# Reading a minibinder's interface with a thioesterase

The target is a thioesterase from Bacillales.

Target sequence: MGIHRMELVVRPTDVDVLGHVNNAKYLEYLEWGRVRWYRENRLLSPDVLEQNLNYVVASIHINYRLEVKMDERLTVQTFLARLGNSSMVLKQEILNEQGQRVADAEVIIVLFDTSLRKSTPFPEAMRKRLEALVVTESGPAV

Starting binder sequence: SPTSASLLKLFRDHGDELSPEVQELGRQLQAIYDEKIVKISKVVREHPDFAEFPEMQAGVQAVKAEYAPEDQAIMAKIAKLLQ

Computed backbone of the complex, before any changes:
Amino acid sequence: MGIHRMELVVRPTDVDVLGHVNNAKYLEYLEWGRVRWYRENRLLSPDVLEQNLNYVVASIHINYRLEVKMDERLTVQTFLARLGNSSMVLKQEILNEQGQRVADAEVIIVLFDTSLRKSTPFPEAMRKRLEALVVTESGPAV
Amino acid sequence: SPTSASLLKLFRDHGDELSPEVQELGRQLQAIYDEKIVKISKVVREHPDFAEFPEMQAGVQAVKAEYAPEDQAIMAKIAKLLQ
């Protein structure tokens, strides 16, 4: 499977006086989805956190497709699309209750060594965890 | 430059090939690492909400800072003995 799903409900504090969620809030929902994805895949486990490593967002390309309102239930989907030597590409979608995409994004993450202050290759143990997560587009035979 | 985790891998893979002094320092480094992992695990459990992620990160850094002087001293002794 490899597609992570996180549910949330749009809070009263997420909307403006007209009842609309602004574009910055969508980016926050995507970030929450990524944090949950990291945690559930042992990419923020104690052994990782002990190391001097940080996940840095190098770029986000986002499409805003539909408005959402207070009290709507949203699903943030996250999956690993590509794995490089010191970087990875996550693809994310935000779906409403009707299954429509309200936003979608491609996020480039770079692994950063905080003591050396530069990008660094994924350590072997982390790379093995990530390789198991890459979503490939192989269908059933025939 | 070696990290605590990379040196502990060396001890796991080649520990019996090292001098008794280096082996003892490796045991000390492992004990410190185990203490850090227990404390880091507690910090993670205390901040389960995604909104608390900055607080979780700060707690982890505080644990690492607590052990950094001893950690660095032991690693420096090991590095000198392995020259």

All structures and outcomes here are computed predictions, with none measured in an experiment.

## Helix 3 and the surface it faces

After F53L, how well is this binder predicted to bind? Probably far less well than before. In the starting binder, F53 on helix 3 rests against target V35 and L44. With leucine there, the binder has no reliable placement on the target. Leucine is still hydrophobic, so the likely loss is the reach and broad face of the aromatic ring. The starting design remains the parent sequence, the best so far and the basis for the next replacement.

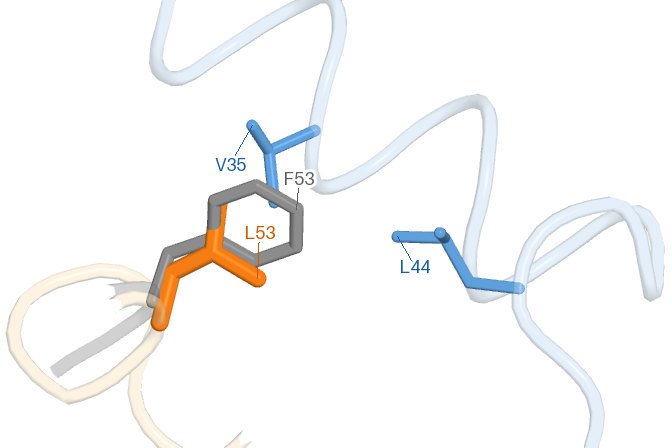
F53L beside target V35 and L44, with the old side chain in gray, the new one in orange and target residues in blue. Throughout, dashed lines are the polar contacts of just the one model drawn; only those that persist from model to model count as bonds in the text.

Is P54Y likely to strengthen binding? Yes, the prediction improves. Binder P54 makes no consistent contact, whereas tyrosine lies against target E31 and hydrogen bonds to it. Binder F50 also gains contact with target V35. A ring tipped with a hydroxyl suits glutamate, which offers both a short carbon chain and a hydrogen bond acceptor. P54Y joins the parent sequence.

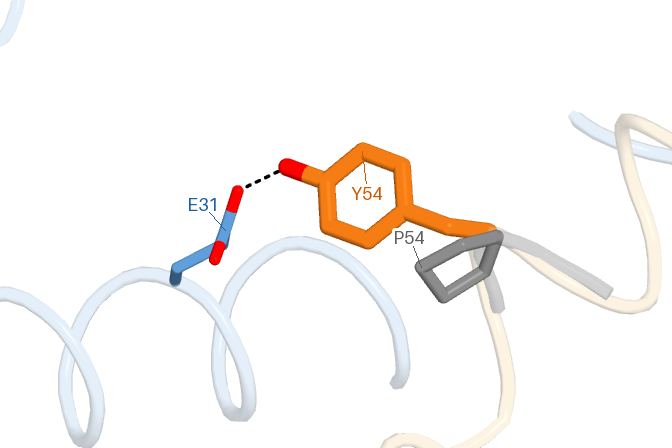
P54Y with target E31.

Will V60W let the binder engage the target more strongly? No, it is predicted to bind far less strongly. Binder V60, farther along helix 3, sits against target L49, and the tryptophan design yields no dependable complex. Valine presumably fits a tight space where a large double ring would hold the surfaces apart. V60 stays.

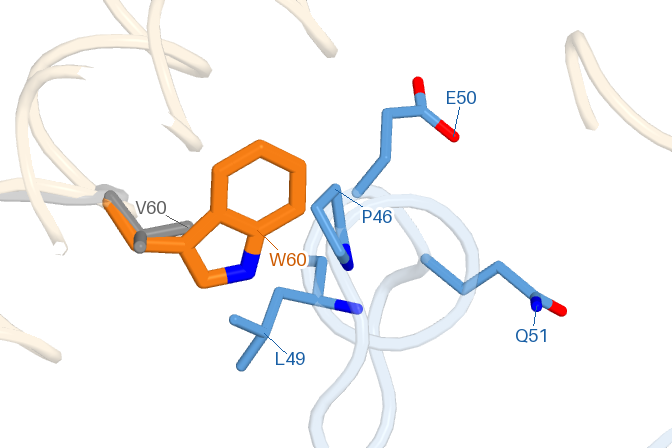
V60W laid onto the earlier design's pose, with target P46, L49, E50 and Q51.

Is the K64R variant expected to bind the target worse? Yes, far worse. Binder K64 lies against target E50 and hydrogen bonds to N52 and to the backbone of L49, E50 and Q51. Arginine keeps the positive charge, yet the binder's position becomes uncertain. Lysine's compact ammonium tip probably fits this cluster of acceptors in a way that arginine's wide, flat end cannot. The parent sequence keeps K64.

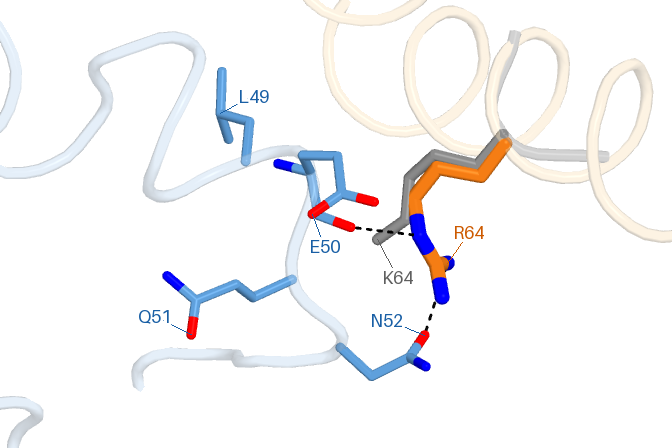
K64R with target L49, E50, Q51 and N52.

Does K64E make the binder stick better to the target? No, predicted binding is much worse, and the replacement is dropped. Glutamate cannot donate the hydrogen bonds that lysine makes, and it would bring negative charge toward target E50. The binder is modelled in a different pose, where E64 touches target I108 and sits near the similarly charged E106.

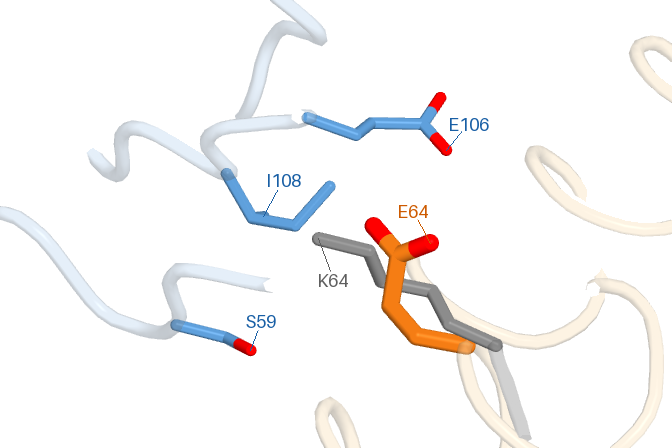
K64E with the old binder laid onto the new pose, showing target S59, E106 and I108.

## Helix 2, the loop and the start of helix 3

How does S41M compare with the parent sequence? It is predicted to underperform by a wide margin. Binder S41, on helix 2, only grazes target P46, but with methionine no convincing complex forms. A light contact does not guarantee spare room: the small serine may be what allows this helix to lie close to the target. S41 stays.

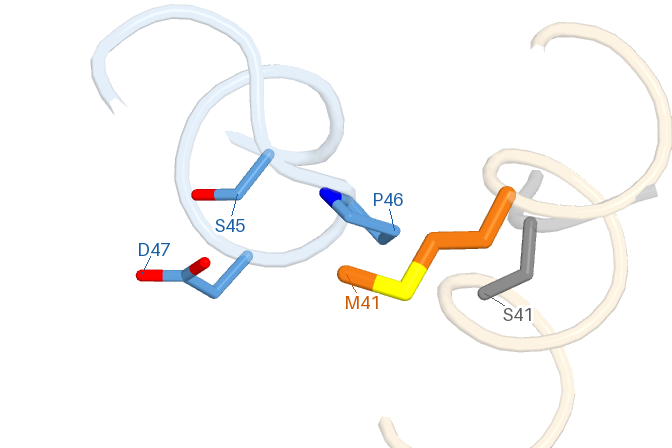
S41M laid onto the earlier design's pose, with target S45, P46 and D47.

After A51R, how well is this binder expected to bind? Probably better than before. Binder A51, in the loop between helices 2 and 3, has no lasting contact, while arginine reaches target W32 and R11 and rests against both. This brings two positive charges close together, so packing the long side chain, particularly against the tryptophan ring, seems to outweigh the repulsion. A51R is carried forward.

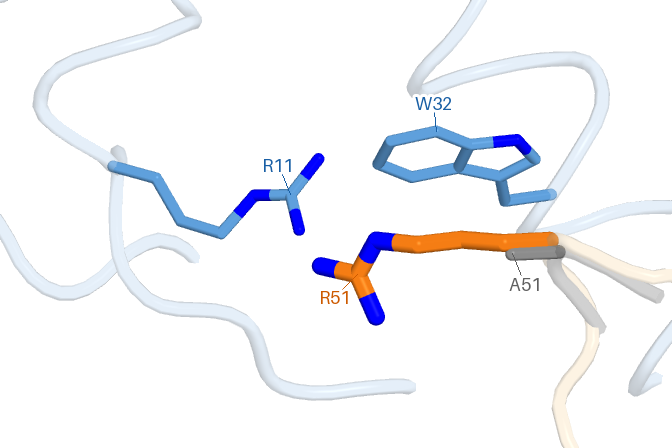
A51R with target R11 and W32.

Is S4V+F53Y+Q57M likely to strengthen binding? Yes, stronger binding is predicted. Binder position 4, on helix 1, only brushes target E50 before and after. Y53 preserves the aromatic contact with target V35 and L44. Binder Q57 scarcely reaches target N54, whereas M57 settles against target L49. That added hydrophobic contact is a plausible contributor, but no replacement is tested alone, so the credit belongs to the set. All three enter the parent sequence.

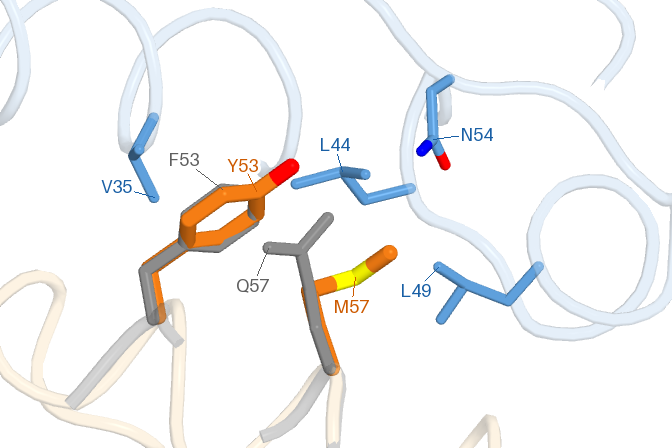
F53Y+Q57M with target V35, L44, L49 and N54.

Will Y33E+D49Q+V60I let the binder engage the target more strongly? No, modelled binding is far weaker, with no trustworthy pose. In the parent sequence, Y33 on helix 2 leans on target E50, D49 in the loop hardly meets target R39, and V60 touches target L49. Glutamate at 33 could repel target E50, and isoleucine at 60 could crowd a close fit, but the effects of the three cannot be separated. None is kept.

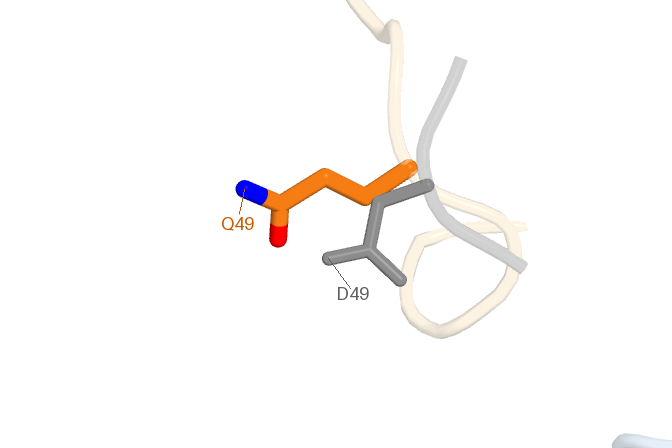
D49Q laid onto the earlier design's pose, with no target residue close enough to be drawn.

Is the F50Y variant expected to bind the target worse? No, about equally. Binder F50 extends from the loop to target M6, W32, V35 and R36, and tyrosine meets the same residues. The ring appears to do the work, with the hydroxyl tolerated but bringing no clear benefit. The parent sequence retains F50.

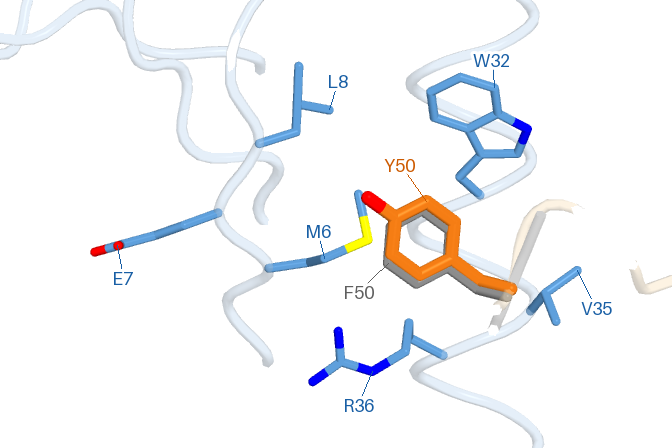
F50Y with target M6, E7, L8, W32, V35 and R36.

Does S41M make the binder stick better now that the parent sequence has changed? No, it again makes predicted binding much worse. Serine's faint contact with target P46 gives way to a binder with no settled position. The replacements adopted in the meantime do not compensate, which supports the idea of a local shortage of space. S41 is retained.

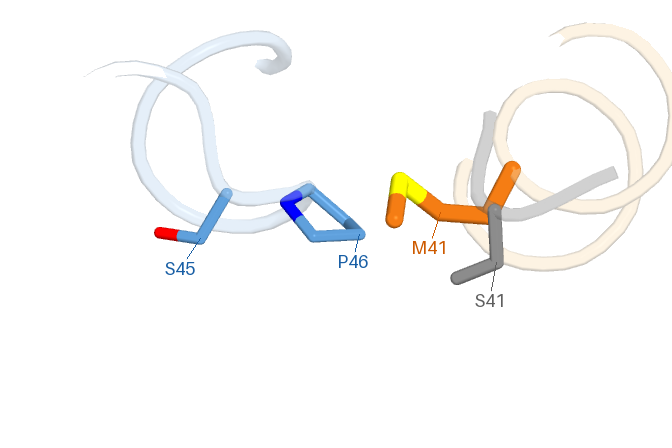
S41M laid onto the earlier design's pose, with target S45 and P46.

How does V38R fare against the parent sequence? It probably matches it in predicted binding. Neither valine nor arginine at this position on binder helix 2 keeps any regular contact with the target, which likely explains why a large change in size and charge matters so little. The replacement is not carried forward.

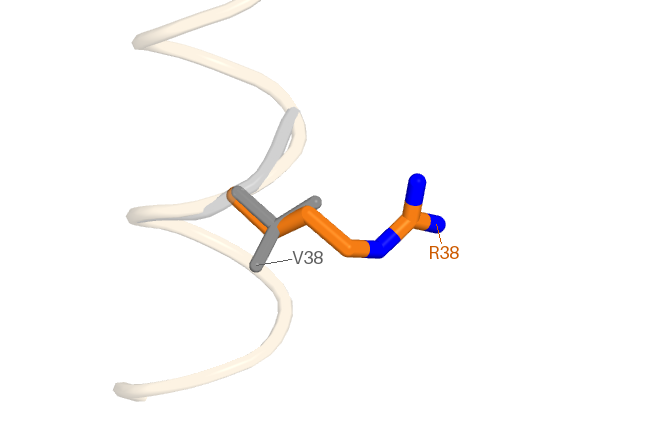
V38R, with no target residue near enough to be drawn.

## The aromatic contacts and the charged side chains

After F50H+Y53W+V60L, how well is this binder predicted to bind? Probably far less well than before. Each new side chain keeps its predecessor's partners, and W53 even adds target Y38. The losses lie elsewhere: binder V44 loses its backbone hydrogen bond to target R39, M57 leaves target L49, and K64 loses its hydrogen bond to target N52. Together the new shapes may shift the binder enough to loosen these contacts, though no single replacement can be blamed. The parent sequence is unchanged.

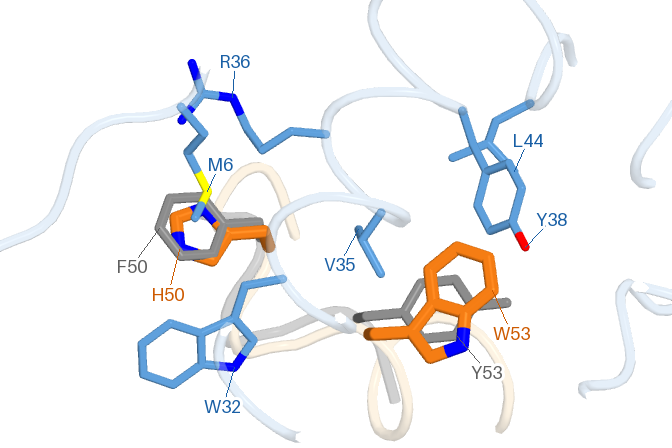
F50H+Y53W with target M6, W32, V35, R36, Y38 and L44.

Is R51Q likely to strengthen binding? No, it is predicted to weaken it greatly. Glutamine removes the positive charge near target R11, but it only skims target W32, on which arginine rests. Binder F50 also loses target V35, Y53 loses target L44, and Y54 no longer hydrogen bonds to target E31. Binder D49 gains salt bridges to target R36 and R39, while binder E52 approaches the similarly charged target E28. Arginine may therefore help seat the neighbouring aromatic residues, a role the new salt bridges do not appear to replace. R51 stays.

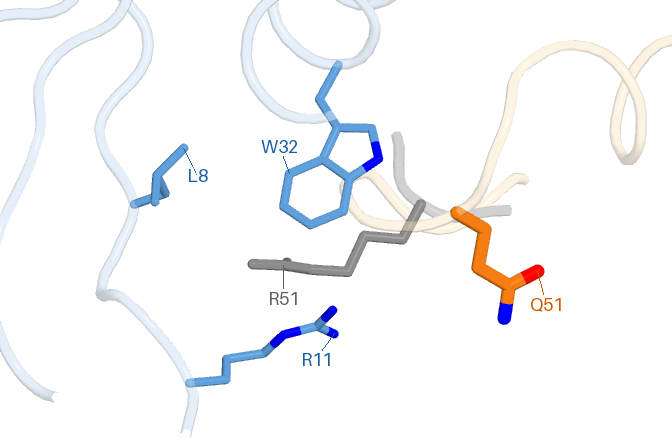
R51Q with target L8, R11 and W32.

Will K64D let the binder engage the target more strongly? No, it is expected to bind far less strongly, and no clear bound arrangement emerges. Aspartate is short and negative, and cannot supply lysine's hydrogen bonds to target N52 and the backbone of L49, E50 and Q51. Since arginine also fares poorly, this site seems to depend on side chain geometry as well as charge. K64 is kept.

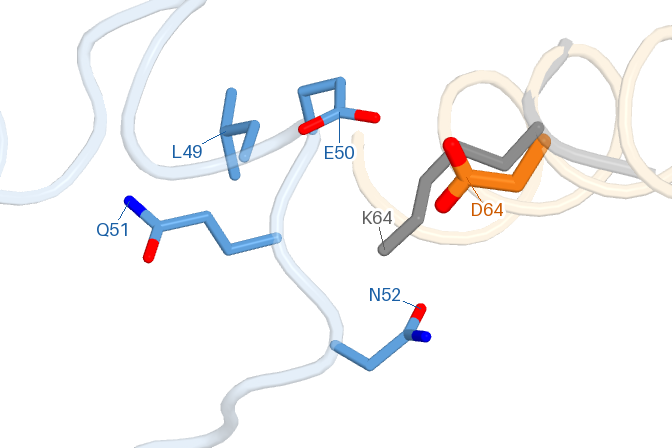
K64D laid onto the earlier design's pose, with target L49, E50, Q51 and N52.

Is the F50M variant predicted to bind the target worse? Yes, much worse. Phenylalanine fits against target M6, W32, V35 and R36, while the methionine design cannot be placed with any certainty. Given that tyrosine is tolerated, this patch probably needs a rigid, flat ring, for which a flexible hydrophobic chain is a poor substitute. F50 remains.

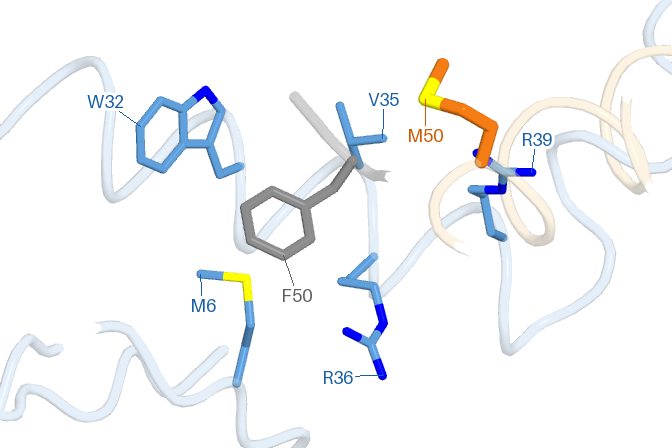
F50M laid onto the earlier design's pose, with target M6, W32, V35, R36 and R39.

## The interface as a whole

The best design carries S4V+A51R+F53Y+P54Y+Q57M. It is predicted to bind far better than the starting binder, and its interface is modelled with confidence.

Final binder sequence: SPTVASLLKLFRDHGDELSPEVQELGRQLQAIYDEKIVKISKVVREHPDFREYYEMMAGVQAVKAEYAPEDQAIMAKIAKLLQ

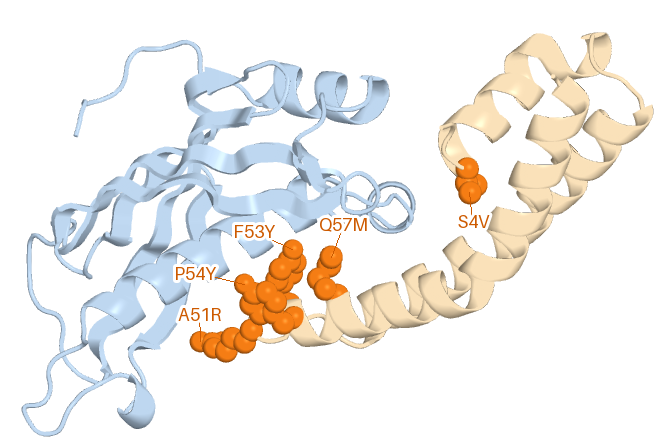
The whole final complex, with the target in pale blue, the binder in pale orange and side chains that differ from the start as orange spheres.

Around the target helix bearing E31, W32 and V35, the predictions favor aromatic side chains on the binder: phenylalanine or tyrosine at 50 and 53, and tyrosine at 54 to hydrogen bond with target E31. They also favor arginine at 51 against target W32, despite the nearby charge of R11. Binder V44 and H47 add backbone hydrogen bonds to target R39.

Around target P46, L49 and E50, the favored binder packs Y33, K36, I37 and I40 from helix 2, with K36 forming a salt bridge to target E50. Binder M57 and V60 cover target L49, and K64 hydrogen bonds to the target's backbone and N52. The predictions favor keeping that lysine and avoiding bulky side chains at 41 and 60, glutamine at 51, and nonaromatic replacements at 50 and 53.